# Side-chain substitutions in a minibinder for ribosomal protein uL18

The target is uL18, a protein of the large ribosomal subunit of Treponema denticola. The site spans an N-terminal helix rich in arginine and lysine, the face of a β-sheet and the neighbouring loops.

Target sequence: MDKKRNDKDRKRFKRKMHIRKSIFGTAERPRMTVFRSNKRISVQVIDDVEGKTLAAVSTMEEALRSLKVNVESGAKVGEEIGKRLKEKNIDTVVFDRNGYLYHGVVKAVADGARKTGIKF

The binder is a helical protein of 89 residues.

Starting design: MKELANEIRDAHMWADEVYDETESEEIKEVADEYMDFLVEKMEIVHGYMMDGASSEEEEEEIRRRVRRIRRSVRRNSRRYRRELYRLMQ

Predicted structure:
């Protein structure tokens, strides 16, 4: 196996770790992060000080299980997490893109949350 | 549990970048399978971080489940990454 190829993969992984360290959530401005596969969209909102998850949404939940992984569904997921945050009196988050390009499904989640009044 | 969630997040970020950068449908399929596995485990871990434990017995049970998840994540990460590296050759 080419040692240089493995170093590139390790370097890319290390860079994403650095970005993660720069994004830190608190109870007043928690960290919103989005995960996807072709089967699901998952969002968590985290207080990094307490190590607690304050809110979450998954398309694997019964009410959302019919959603597919696309921009339209991303927006609906975003609206749902925004609603849950408002119910907990959280109106501001820091968005953690996890190194994703800010378009497509990830952008749609953020846009959906904004429609509910969440500030980034 | 926070350290495990961070480990899963980092693995998912790596797999998603592989998925986005390759032109190989075979590599995309394996990376997607790995991502889906990671998201499933992430959701369980964050469920524990959200709900917490109501007793010492429940807390110990959660610790056992977290240890099993960590072992599963590490075992499956080795398998998926080995397959991806093989396909990239």
């Amino acid at each position: 196996m080419d040692k240089k190829r493995n170093d590139k993969d390790r370097k890319r992984f290390k860079r994403k770790m650095h970005i993660r360290k720069s994004i830190f959530g608190t109870a007043e401005r928690p960290r919103m992060t989005v995960f996807r596969s072709n089967k699901r969209i998952s969002v968590q909102v985290i207080d990094d000080v307490e190590g607690k998850t304050l809110a979450a949404v998954s398309t694997m939940e019964e009410a959302l299980r019919s959603l597919k992984v696309n921009v339209e569904s991303g927006a609906k997921v975003g609206e749902e997490i925004g609603k849950r945050l408002k119910e907990k009196n959280i109106d501001t988050v820091v968005f953690d893109r996890n190194g994703y390009l800010y378009h497509g499904v990830v952008k749609a989640v953020a846009d959906g949350a904004r429609k509910t009044g969440i500030k980034f | 549990m926070k350290e495990l969630a961070n480990e899963i997040r980092d693995a998912h970020m790596w797999a998603d970048e592989v998925y986005d950068e390759t032109e190989s449908e075979e590599i995309k399929e394996v990376a997607d399978e790995y991502m889906d596995f990671l998201v499933e485990k992430m959701e369980i871990v964050h469920g524990y971080m959200m709900d917490g434990a109501s007793s010492e017995e429940e807390e110990e049970e959660i610790r056992r489940r977290v240890r099993r998840i960590r072992r599963s994540v590490r075992r499956n990460s080795r398998r998926y990454r080995r397959e991806l590296y093989r396909l990239m050759q």

All structures and outcomes here are computed by structure prediction, and none is measured experimentally. Each mutant carries substitutions in the binder and is compared with the running best, initially the starting design.

## 1. K2R and D10N

With K2R and D10N, predicted affinity falls sharply. In the binder's first helix, K2 hydrogen-bonds to the backbone of target D48, while D10 packs on target M17 and forms a salt bridge with R20. The mutant cannot be placed reliably. Removing an acid from beside this basic surface may be costly, but the two substitutions are not separated.

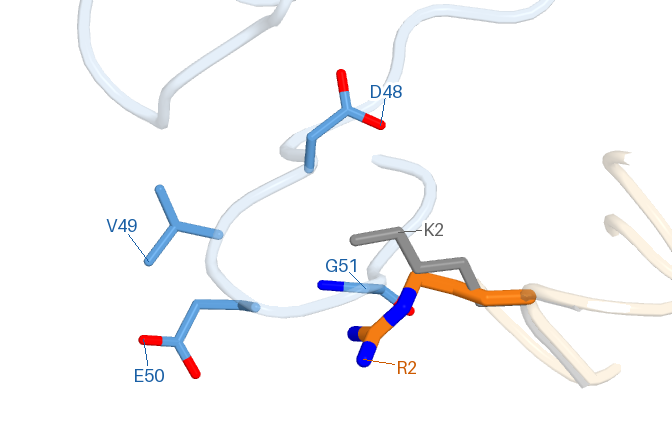
K2R overlaid on the earlier pose near target D48 and G51, with the old side chain gray, the new one orange and target residues blue. Here and below, any dashes link polar atoms that lie close in one sampled model; a bond that most other predictions lack is treated as absent in the text.

## 2. M42E

M42E has a strongly negative predicted effect. Binder M42, in the second helix, rests on target F35, and with glutamate there the model finds no convincing arrangement. A charge is probably hard to bury against an aromatic ring.

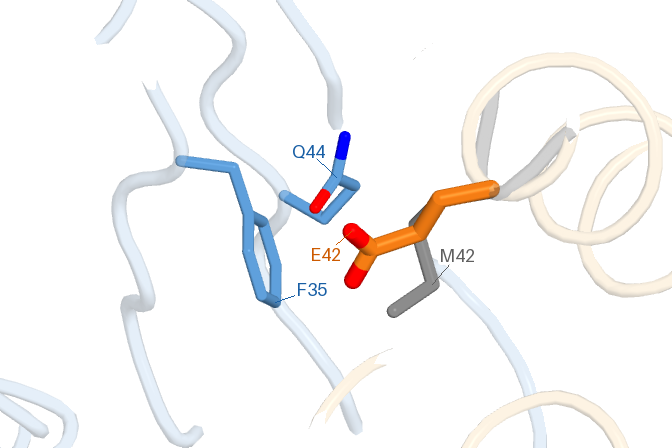
M42E overlaid on the earlier pose beside target F35 and Q44.

## 3. N6R and E17Q

The N6R and E17Q mutant underperforms badly in silico. Binder N6 only grazes target R20 and R31, whereas E17 forms salt bridges with target R12 and K16. The mutant's placement is uncertain. Both substitutions make the binder more positive opposite basic residues, so either could be responsible.

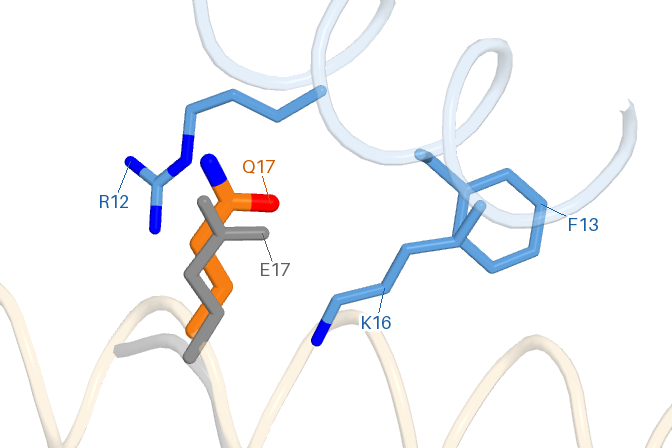
E17Q overlaid on the earlier pose with target R12, F13 and K16.

## 4. M13R

M13R lowers predicted affinity steeply. Binder M13 lies against target K16 and N98, and no dependable complex emerges with arginine. The likely difficulty is a positive charge replacing a nonpolar side chain next to a lysine.

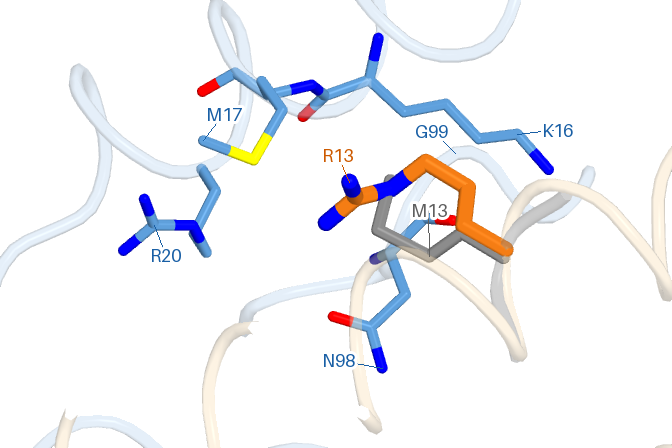
M13R overlaid on the earlier pose among target K16, R20 and N98.

## 5. Y19Q and V39Y

For Y19Q with V39Y, the predicted effect is strongly negative. Binder Y19 packs on and hydrogen-bonds to target N38, while V39 sits against target F35 and R40. The mutant's binding mode is unresolved. Glutamine may not reach N38, or a rigid tyrosine ring may crowd the sheet.

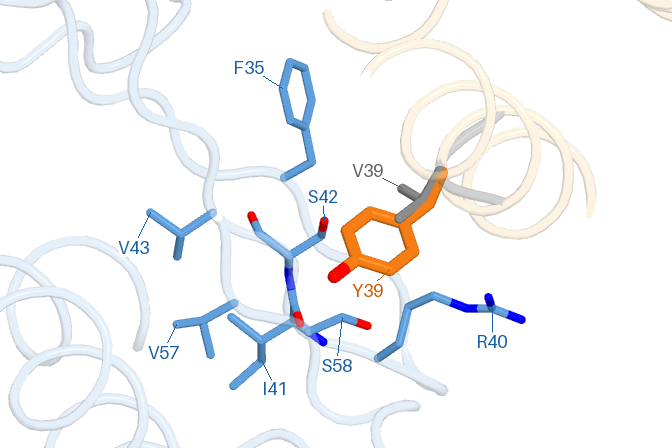
V39Y overlaid on the earlier pose near target F35, R40 and S42.

## 6. D16A and M42Q

D16A with M42Q outperforms the starting design in silico and becomes the running best. Binder A16 gives up the aspartate's salt bridge with target R36 but still packs on Y100. Binder Q42 keeps the contact with target F35, suggesting that the earlier glutamate suffered from charge more than polarity. Binder V39 also gains target R36, and binder M88 reaches target D9. Neither substitution can be credited alone.

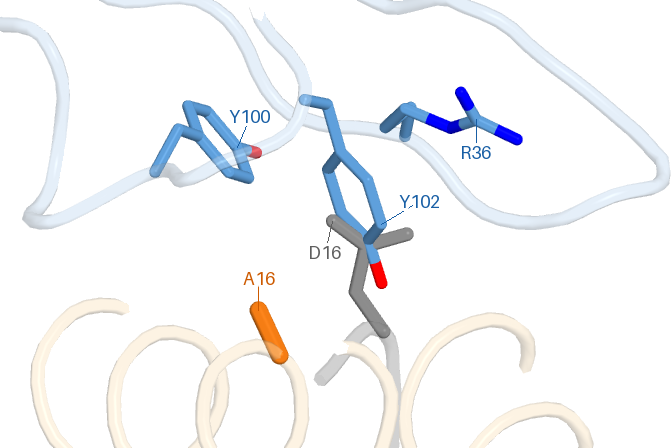
D16A beside target R36, Y100 and Y102.

## 7. A11R and M50F

Predicted affinity drops heavily with A11R and M50F. Binder A11 hardly meets target M17, while M50 packs on target T53 and A55. No trustworthy pose results, and either added charge near the basic helix or a ring against the strand could be the cause.

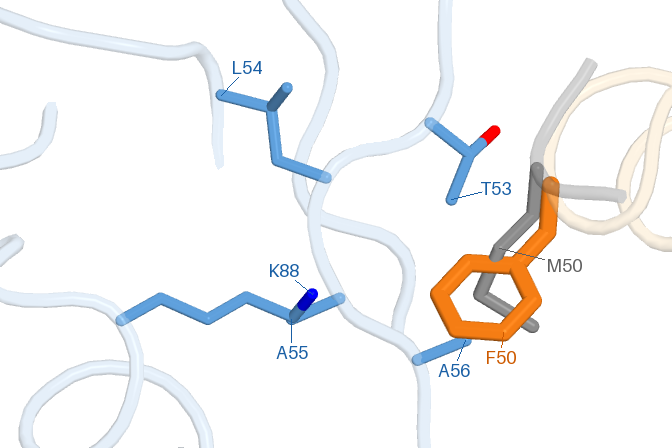
M50F near target T53, L54 and A55.

## 8. K2L and R9N

The predicted effect of K2L with R9N is positive, and both are carried forward. Binder L2 packs on target D48 in place of the lysine's hydrogen bond. Binder R9 lies close to the like charge of target R31, whereas N9 avoids this, stays on target F35 and hydrogen-bonds to N98. Relief of repulsion is a plausible explanation, although the leucine may also contribute.

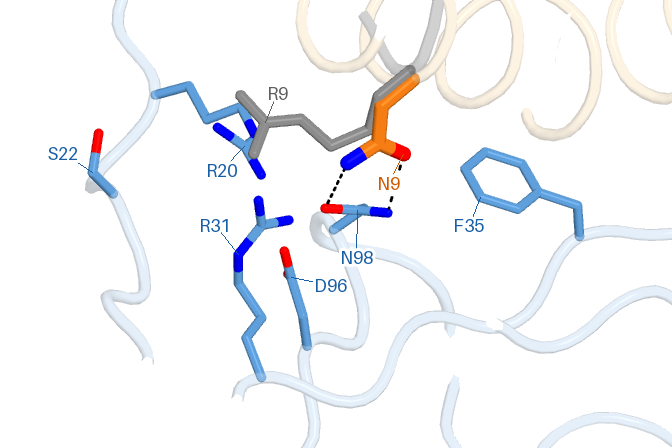
R9N among target R31, F35, D96 and N98.

## 9. E40I

E40I leaves predicted affinity essentially unchanged and is not retained. Binder E40 only brushes target R40. Isoleucine packs on that arginine, but binder E43 loses its salt bridge to it, so gains and losses may cancel.

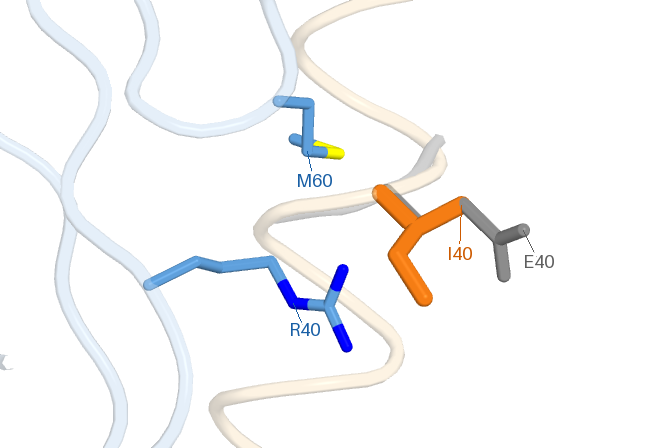
E40I beside target R40 and M60.

## 10. D36N

D36N underperforms the running best in silico. Binder D36 hydrogen-bonds to target S37, packs on S37 and K39, and forms a salt bridge with R40. Asparagine keeps the S37 and K39 contacts but offers R40 only a hydrogen bond. Since the shapes are so similar, the charge appears to matter, even though binder E40 now pairs with that arginine.

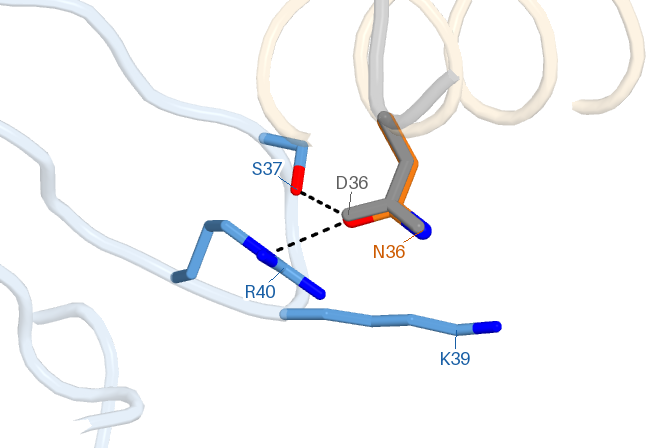
D36N with target S37, K39 and R40.

## 11. M50F

M50F alone has a large negative predicted effect. The binder methionine's packing on target T53 and A55 gives way to a complex that cannot be modelled with confidence. This substitution could therefore account for mutant 7 without A11R, perhaps because a rigid ring fits poorly against the strand.

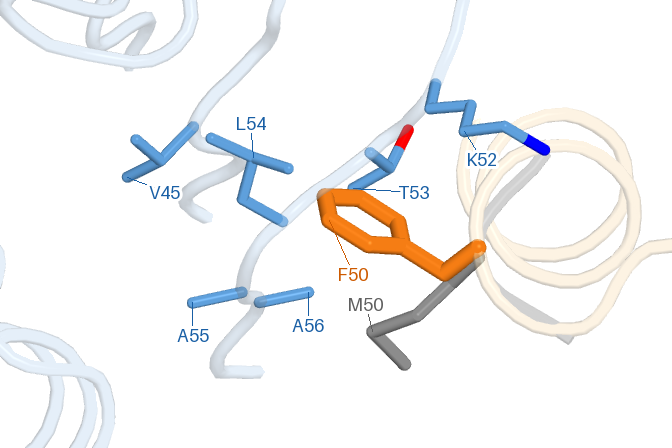
M50F overlaid on the earlier pose along target T53, L54 and A55.

## 12. M50I

With M50I, predicted affinity falls far below the running best. Binder I50 still touches target T53 but no longer reaches A55. As both isoleucine and phenylalanine are hydrophobic, the position seems to need methionine's long, flexible shape.

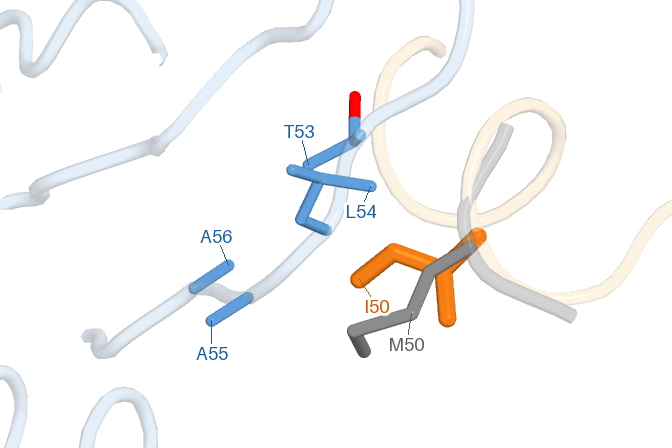
M50I beside target T53 and A55.

## 13. E21L and E23M

E21L with E23M is neutral in silico, so the running best stands. Binder E21 and E23 form salt bridges with target R12 and R5, respectively. Their replacements lose these but keep the packing, L21 on target R12 and F13, and M23 on R5. These ion pairs may be exposed enough to water to add little.

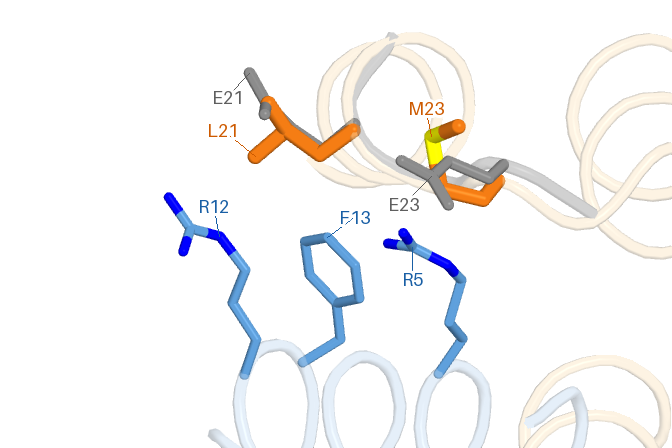
E21L and E23M with target R5, R12 and F13.

## 14. W14Q and D32Q

Predicted affinity falls with W14Q and D32Q. Binder position 14 makes only glancing contact with the target helix as either residue. Binder Q32 still packs on target N38 but lacks the aspartate's hydrogen bond to its backbone. Binder Y19 also loses its hydrogen bond to N38, and E21 its contacts with target R12. Weaker anchoring at N38 may matter, though W14Q cannot be excluded.

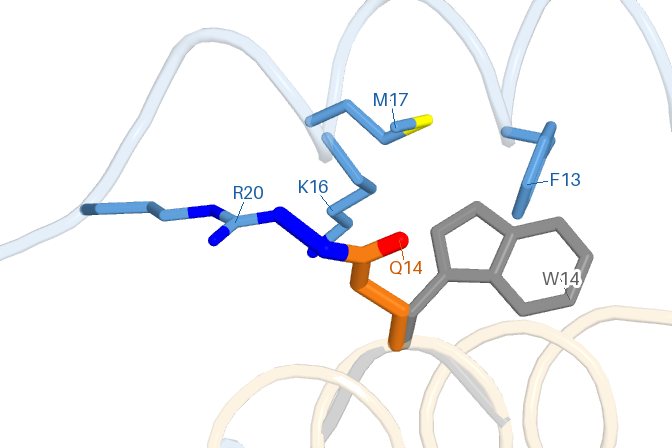
W14Q near target F13, K16 and M17.

## 15. V39M

V39M raises predicted affinity and joins the running best. Binder V39 packs on target F35, R36 and R40, and methionine keeps these while extending to S37 and I41. A flexible chain probably fills this space better than valine, and perhaps more easily than the tyrosine of mutant 5. Binder E17 also gains a salt bridge with target K16, while E43 loses its hydrogen bond to target S42.

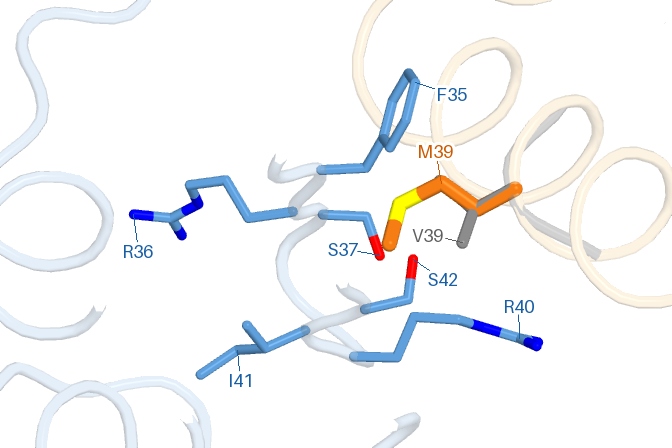
V39M against target F35, R36, S37, R40 and I41.

## 16. H12Q and H46F

The H12Q and H46F mutant underperforms by a wide margin in silico. Binder Q12 preserves the packing on target F35 and the hydrogen bond to the R36 backbone. Binder F46 still packs on target Q44, I46 and T53 and adds F35, but now bonds to T53 through backbone, its ring having no polar atoms. Binder N6 also loses its hydrogen bond to target R31, and E43 its salt bridge with target R40. The lost polar contacts may contribute, but they do not clearly explain so large a fall.

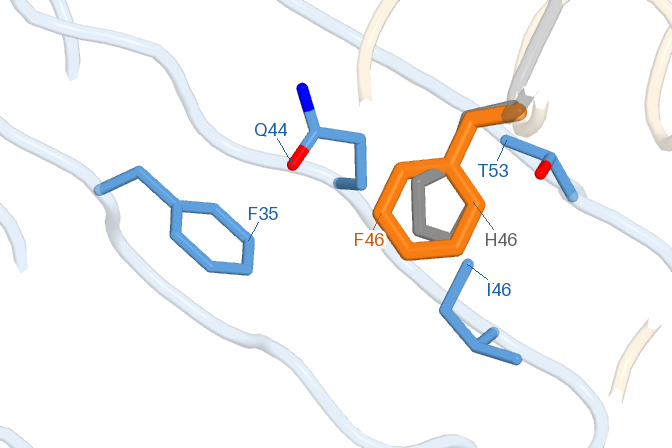
H46F among target F35, Q44, I46 and T53.

## 17. D20E and D36E

D20E with D36E makes no appreciable difference to predicted affinity and is not kept. Binder D20 skims target L101 and Y102, whereas E20 packs on Y100. Binder E36 retains the hydrogen bond to target S37 and the salt bridge with R40. Together with D36N, this suggests that charge matters more than length at position 36.

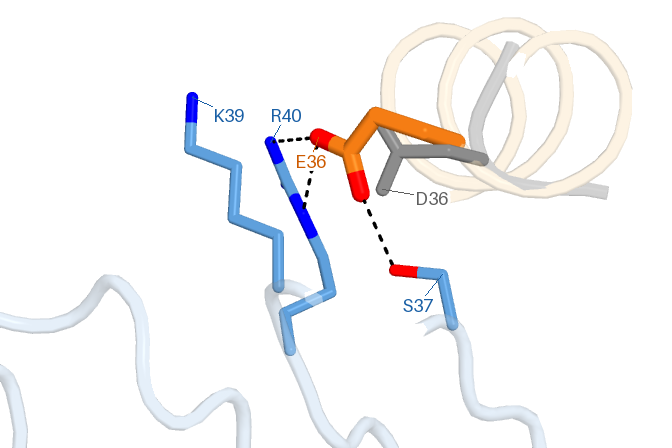
D36E with target S37, K39 and R40.

## 18. E21R

The predicted effect of E21R is negligible, and the running best remains. Binder E21 packs on target R12 and F13 and pairs with R12, while arginine makes no persistent contact. Binder E23 also loses its salt bridge with target R5. As in mutant 13, these ion pairs seem dispensable.

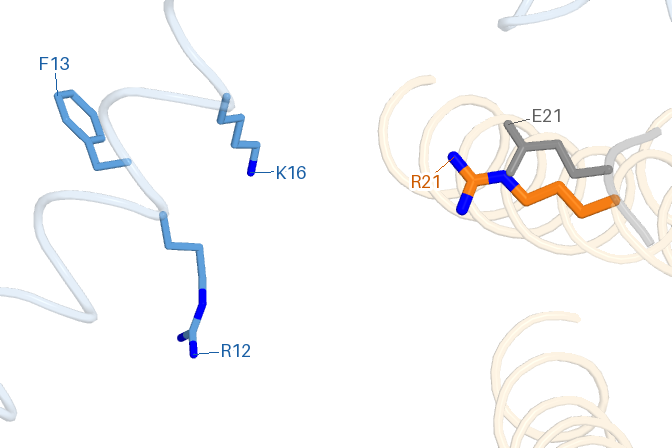
E21R near target R12, F13 and K16.

## What the predictions favor

The best design overall is mutant 15, which carries K2L, R9N, D16A, V39M and M42Q. Its interface is modelled with confidence, and its predicted affinity is far above that of the starting design.

Final design: MLELANEINDAHMWAAEVYDETESEEIKEVADEYMDFLMEKQEIVHGYMMDGASSEEEEEEIRRRVRRIRRSVRRNSRRYRRELYRLMQ

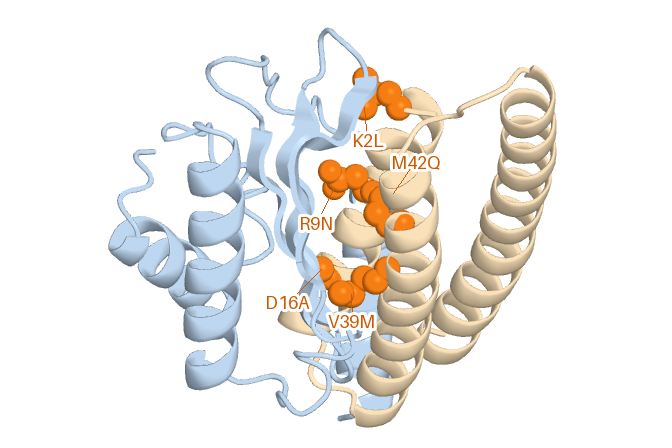
The final complex, with the target pale blue, the binder pale orange and the side chains that differ from the start as orange spheres.

The predictions favor uncharged side chains around target F35: methionine at binder position 39, glutamine or methionine at 42, and asparagine at 9, the last supported only alongside K2L. They also favor methionine at 50, spanning target T53 and A55, methionine at 13, and an acid at 36 facing target R40. Evidence from paired substitutions more tentatively supports keeping binder H12 and H46 on the sheet, and Y19 and D32 at target N38.

The substitutions to avoid are glutamate at 42, arginine at 13, phenylalanine or isoleucine at 50, and asparagine at 36. Although the target is basic, not every salt bridge is needed: binder positions 21, 23 and 40 give up their acids with little predicted effect, and the best design has alanine at 16.